# Side-chain swaps in a minibinder against acylphosphatase

A phenylalanine juts from the start of a helix in this Streptococcaceae acylphosphatase, beside an arginine and just past a glycine-rich loop. A 63-residue minibinder lays two helices across the site. All structures and outcomes here are computed predictions, and none has been checked by measurement.

Target sequence: MQKLKIIVSGRVQGVGFRFGCIQLAQQYGIYGRVWNNPDGTVGILAQAEDAVALQSFVTAVRKGPTPFAKVTYLEAIADNSELFSDFKIV

Starting binder: VPKSPRERYLEQMLLGGKADVADAIAEGASQEELRALHRWIYEKALAKSREFAEAFKRQVPLN

In silico complex, binder last:
Amino acid sequence: MQKLKIIVSGRVQGVGFRFGCIQLAQQYGIYGRVWNNPDGTVGILAQAEDAVALQSFVTAVRKGPTPFAKVTYLEAIADNSELFSDFKIV
Amino acid sequence: VPKSPRERYLEQMLLGGKADVADAIAEGASQEELRALHRWIYEKALAKSREFAEAFKRQVPLN
Repeated sequence: MQKLKIIVSGRVQGVGFRFGCIQLAQQYGIYGRVWNNPDGTVGILAQAEDAVALQSFVTAVRKGPTPFAKVTYLEAIADNSELFSDFKIV
Repeated sequence: VPKSPRERYLEQMLLGGKADVADAIAEGASQEELRALHRWIYEKALAKSREFAEAFKRQVPLN
């Protein structure tokens, strides 16, 4: 299982970002969590058995999961959180 | 009976759509921006489930 923690900066809150991430997660088979941070960024925990699926998810998130978002910076680092069986807003 | 993966996904779509519209309102989005966001979410939800799309529309009404 490949696991990433992703922090996304830009115009990413109040634009459908979390909703879009839920759809992308279903599309690529990603488990995890998504949330808004107080500093205006969006946090994501993303896990997949297939590294290509996980990279496709990250690529899609970087492009913006909604037409209203503008991603100016994305950081992804290896994560060792527990395994998830769904993708939820937290 | 445990919820299916599809049911859990659709519930998260609804929760996410509601939360994102609420955030847009709190940040002072214009009426035009709110209608565009709401329509986009509704159309995405409708592609998955008419019942969930109607629940979104009912729980997040726009004038």

Binder M13, W40, I41 and K44 surround that phenylalanine, target F19. Binder D20 and D23 form salt bridges with target R18, and D20 also hydrogen-bonds to the backbone of target F17, R18 and F19. Each variant is built on and compared with the baseline, the best design up to that point.

## A36E

Taken alone, the A36E variant may well bind about as tightly as the baseline, according to the prediction. Alanine and glutamate at this second-helix position both rest against target F68, so the longer, charged side chain appears to add little. A36 stays.

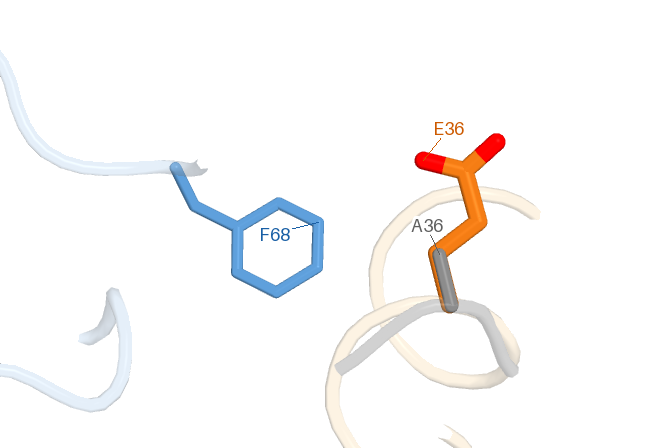
A36E beside target F68, with the old side chain gray, the new one orange and target residues blue. The close-ups each come from a single predicted structure, whose polar contacts are dashed; only those that persist from model to model count as bonds in the text.

## G16A

With G16A, the binder is predicted to bind more strongly. Glycine in the binder's first helix only grazes target F19, I22 and I89, whereas alanine sits against target R18 and F19. The methyl group probably fills a small gap and steadies the helix, although binder D20 loses its bond to the target F17 backbone. G16A joins the baseline.

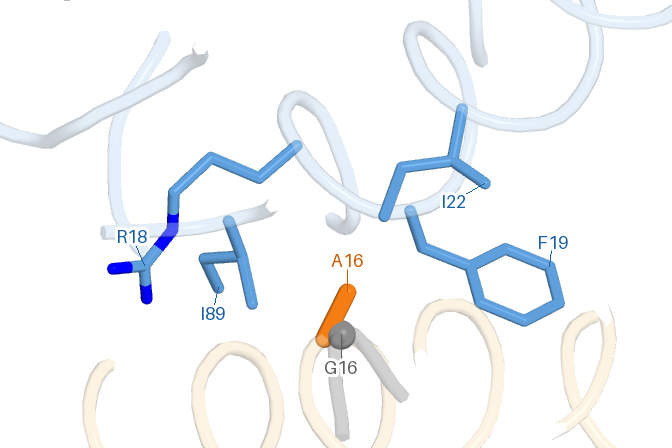
G16A with target R18, F19, I22 and I89.

## A45L

The A45L form is expected to grip the target less tightly. Alanine in the second helix makes no lasting target contact, while leucine reaches target F19. That added hydrophobic contact does not explain the decline, and the baseline is unchanged.

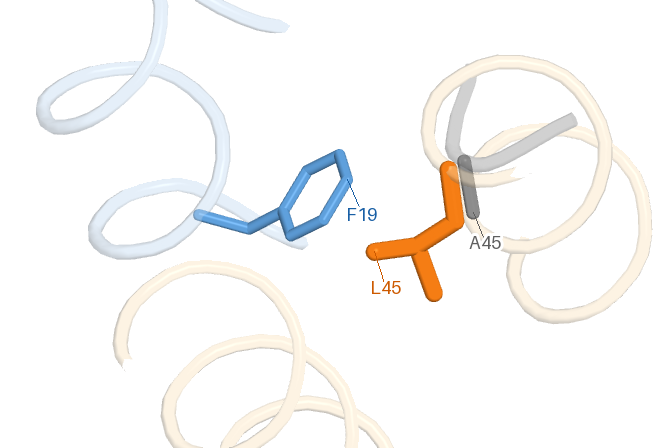
A45L beside target F19.

## A16E

Should the binder carry A16E, its predicted affinity falls sharply. Alanine fits against target R18 and F19, but the glutamate variant cannot be placed reliably on the target. The space is probably too tight for a long, charged side chain, even with an arginine nearby. A16 stays.

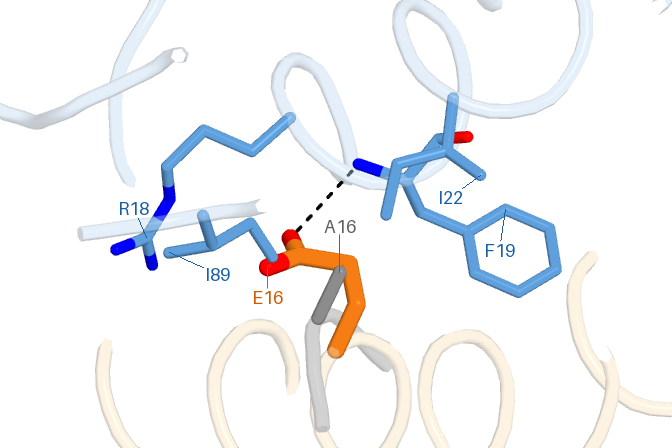
A16E with target R18, F19, I22 and I89.

## L37K

Introducing L37K lowers the computed affinity. Leucine in the second helix lies against target V15 and F68. Lysine keeps the F68 contact and bonds to the target G14 backbone, but leaves V15 and brings its positive charge near target R11.

Elsewhere, binder Y9 shifts from target I22 toward A25, I30 and F87, and binder A19 and D20 lose hydrogen bonds to target R18. Repulsion and poorer hydrophobic packing are plausible causes. L37 stays.

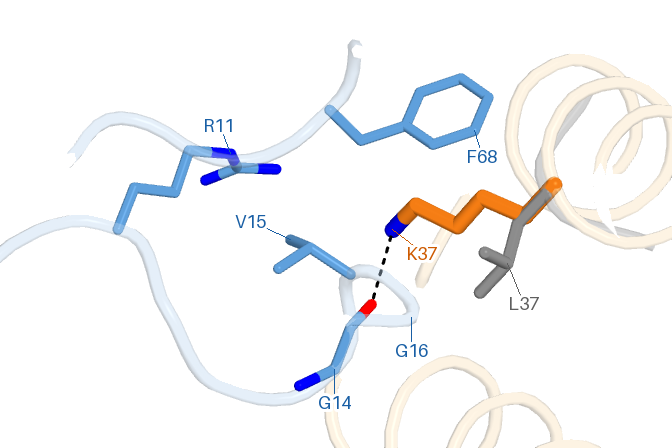
L37K with target R11, G14, V15, G16 and F68.

## D20N

For D20N, the predicted direction of binding is steeply downward. Aspartate in the first helix touches target G16, pairs with target R18 and accepts hydrogen bonds from the R18 and F19 backbone. With asparagine, no dependable bound arrangement emerges. Since the size hardly changes, the likely loss is the negative charge, which suits both the arginine and the exposed amides at the start of a helix. D20 stays.

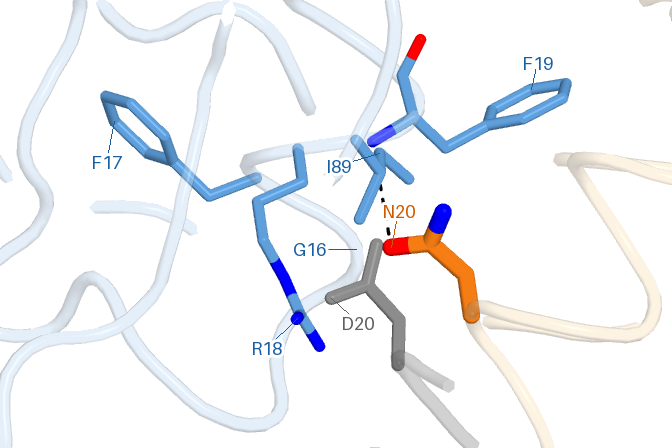
D20N with target G16, F17, R18, F19 and I89.

## K48T

On its own, K48T may well leave predicted binding about level with the baseline. Lysine in the second helix only brushes target Q23 and Q26, and threonine makes no persistent contact, so there seems little to lose. The swap is not kept.

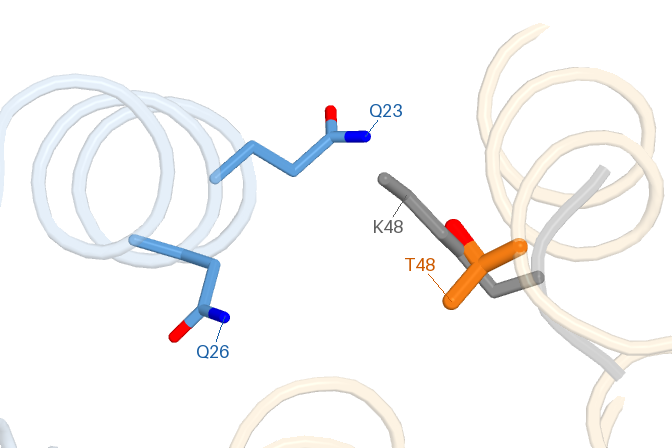
K48T with target Q23 and Q26.

## I41Q

If the binder takes I41Q, it is expected to bind far more weakly. Both side chains reach target F19 from the second helix, but a polar amide is probably a poor substitute for branched hydrocarbon against that ring. Binder D20 also loses its bond to the target R18 backbone, and new contacts between binder K48 and target Q26 do not compensate. I41 stays.

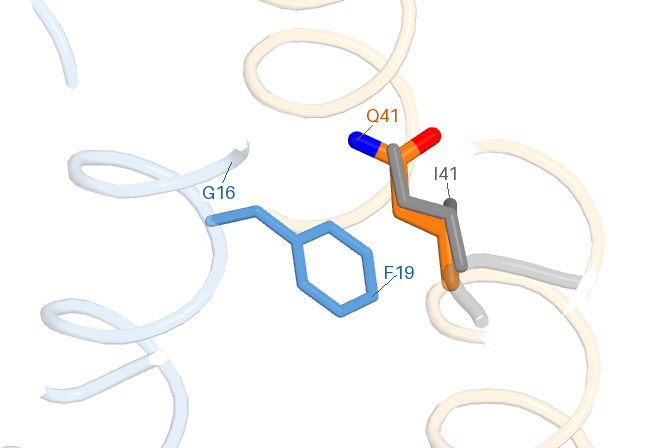
I41Q with target G16 and F19.

## D20Y

The D20Y form has a much looser predicted grip. Aspartate's salt bridge and backbone bonds around target R18 give way to a complex too uncertain to interpret. Tyrosine lacks the charge and is probably too bulky beside the target loop. D20 stays.

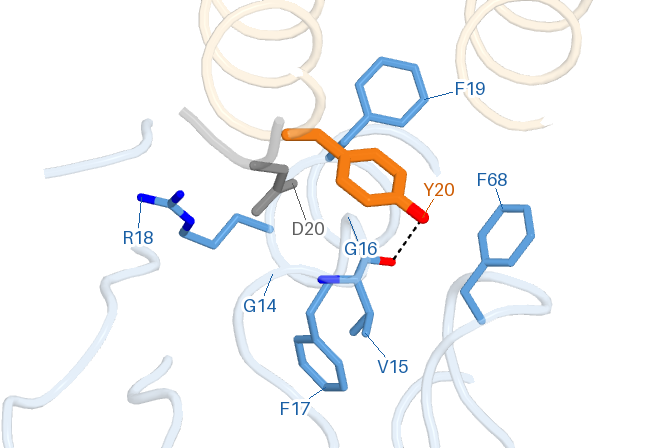
D20Y with target G14, V15, G16, F17, R18, F19 and F68.

## K48E

Should the binder carry K48E, its modelled affinity rises. Lysine skims target Q23 and Q26, and glutamate has no stable partner, so direct contacts do not explain the gain. A more favorable charge balance is one possibility. K48E joins G16A in the baseline.

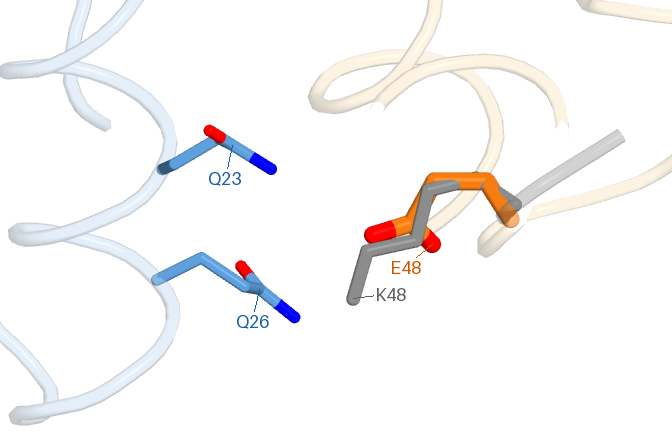
K48E with target Q23 and Q26.

## Q12H

Introducing Q12H leaves the predicted affinity about unchanged. Glutamine in the first helix lies against target I22 and K88 and bonds to the target I89 backbone. Histidine keeps that packing but bonds to target D86 instead, while binder K44 loses touch with target Q23. The exchange appears even, and Q12 stays.

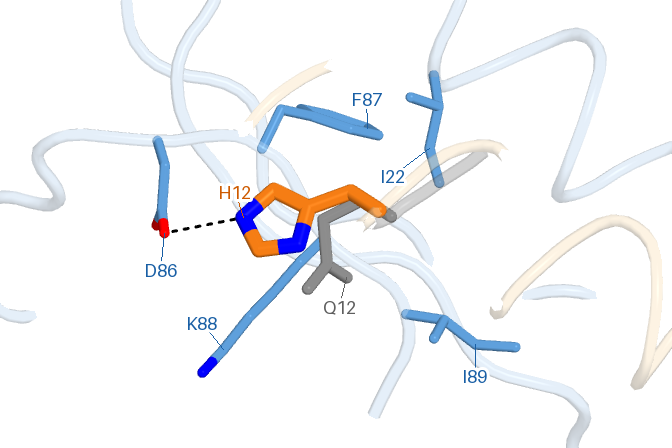
Q12H with target I22, D86, F87, K88 and I89.

## I41Y

With I41Y, computed binding heads sharply downward. Tyrosine keeps isoleucine's contact with target F19 and extends to target G16. Binder Y9 gains contact with target Q23, but binder D20 loses its bonds to the target R18 and F19 backbone, suggesting that the large ring crowds the aspartate's site. I41 stays.

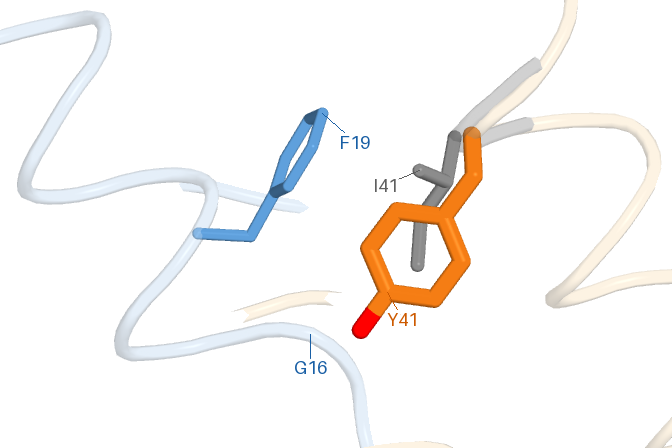
I41Y with target G16 and F19.

## Y9L/K44Y

Taken together, Y9L/K44Y may well bind far less tightly than the baseline, on the prediction. In the first helix, leucine retains tyrosine's contact with target Q26 but not I22, and binder Q12 also parts from I22. In the second, tyrosine meets target F19 and Q23 as lysine does. Uncovering target I22 may matter, but neither swap is isolated. Neither is kept.

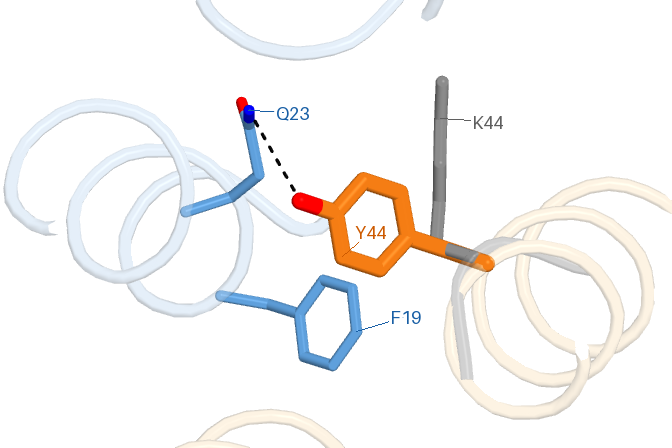
The K44Y swap with target F19 and Q23.

## M13L/A45L

Edited by M13L/A45L, the binder is predicted to bind more strongly. L13 in the first helix keeps methionine's contacts with target F19 and Q23 and adds I22, while binder L45 reaches F19. Binder E48 gains a hydrogen bond to target Q23, although binder D20 loses its bond to the target R18 backbone.

A45L alone is unfavorable on the earlier baseline, so the leucines may fit around the ring better together. However, M13L is not tested alone, and K48E is now present too. Both swaps enter the baseline.

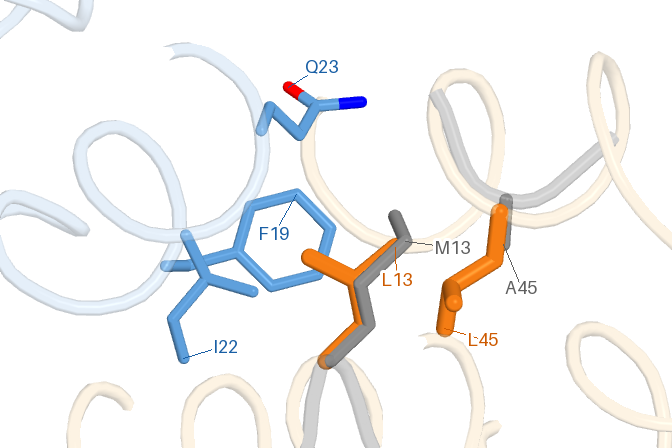
M13L/A45L with target F19, I22 and Q23.

## D20Q/K44W

The D20Q/K44W form is expected to grip far less tightly. Glutamine bonds to the backbone of target G16 and F17 instead of F19 and cannot form the R18 salt bridge. Tryptophan keeps lysine's contacts with target F19 and Q23. Binder Q12, L13 and L37 lose links to target I89, Q23 and V15, respectively. Losing aspartate's charge could account for this, though tryptophan may contribute. The pair is dropped.

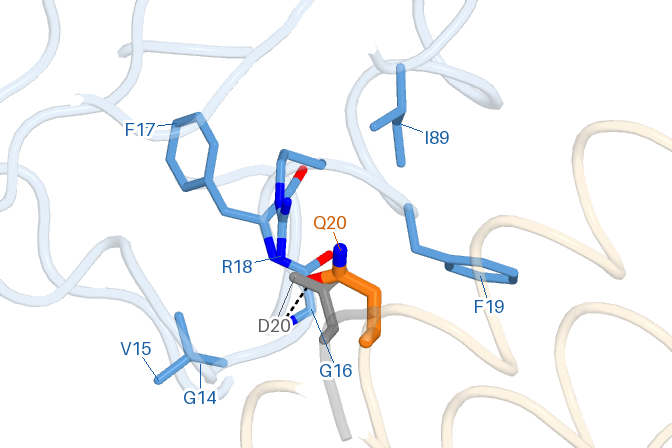
The D20Q swap with target G14, V15, G16, F17, R18, F19 and I89.

## E7Q/E32Q

Should the binder carry E7Q/E32Q, its computed affinity holds roughly steady. These positions, in the first and second helices, make no sustained target contact before or after, which probably explains why neutralizing them matters little. Both glutamates stay.

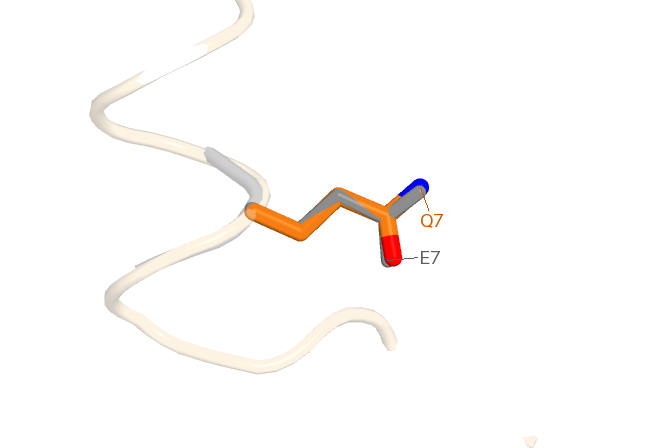
The E7Q swap, with no target residue near enough to draw.

## A19E/D20L

Introducing A19E/D20L greatly reduces the predicted affinity. Binder position 19 goes from glancing contact to a salt bridge with target R18. Leucine lies along target G14, V15 and G16 but lacks aspartate's polar interactions. Binder D23, A24 and E33 also lose links to target N36, G14 and R11, respectively. The swaps are not separated, but a neighboring acid apparently cannot stand in for D20. Neither is kept.

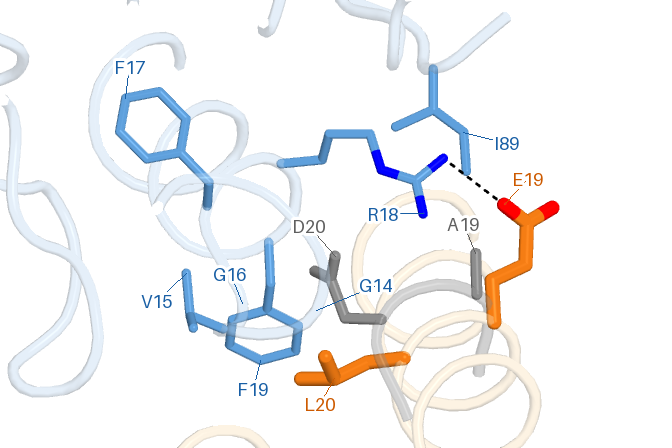
A19E/D20L with target G14, V15, G16, F17, R18, F19 and I89.

## Q12Y

For Q12Y, predicted binding shows no clear movement. Tyrosine keeps contact with target I22 and K88, adds D86 and F87, and trades the I89 backbone bond for one to D86. As with histidine, broader contact here brings no evident benefit. Q12 stays.

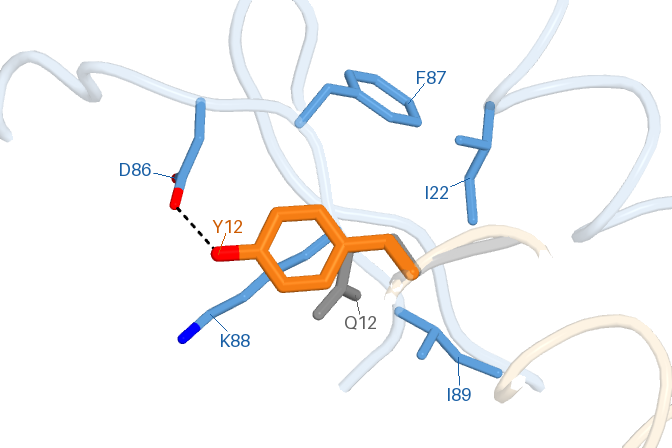
Q12Y with target I22, D86, F87, K88 and I89.

## M13L/G16A/A45L/K48E and what the target wants

The best design overall carries M13L/G16A/A45L/K48E. It is predicted to bind far better than the start, with a confidently modelled interface.

Final binder: VPKSPRERYLEQLLLAGKADVADAIAEGASQEELRALHRWIYEKLLAESREFAEAFKRQVPLN

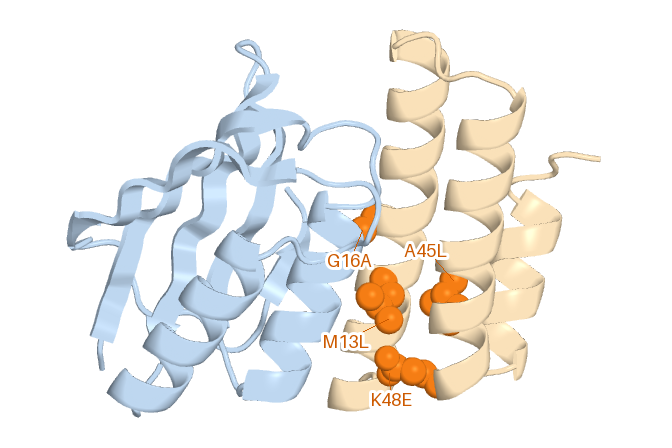
The final complex, with the target pale blue, the binder pale orange and the side chains of M13L/G16A/A45L/K48E as orange spheres.

The predictions favor a close-fitting, largely hydrophobic collar around target F19: alanine at binder position 16, isoleucine at 41, and leucines together at 13 and 45. Binder W40 and K44 complete it, though neither is varied alone. They also favor aspartate at binder position 20, where it meets both target R18 and the helix backbone, with binder D23 alongside. Farther out, hydrophobic binder L37 suits target V15 and F68, binder Y9 covers target I22 and Q26, and glutamate is preferred at binder position 48.

Binder positions 7, 12, 32 and 36 tolerate the swaps tried. The predictions argue against replacing binder D20, putting glutamate at 16, using a polar or bulky aromatic residue at 41, or placing lysine at 37 near target R11.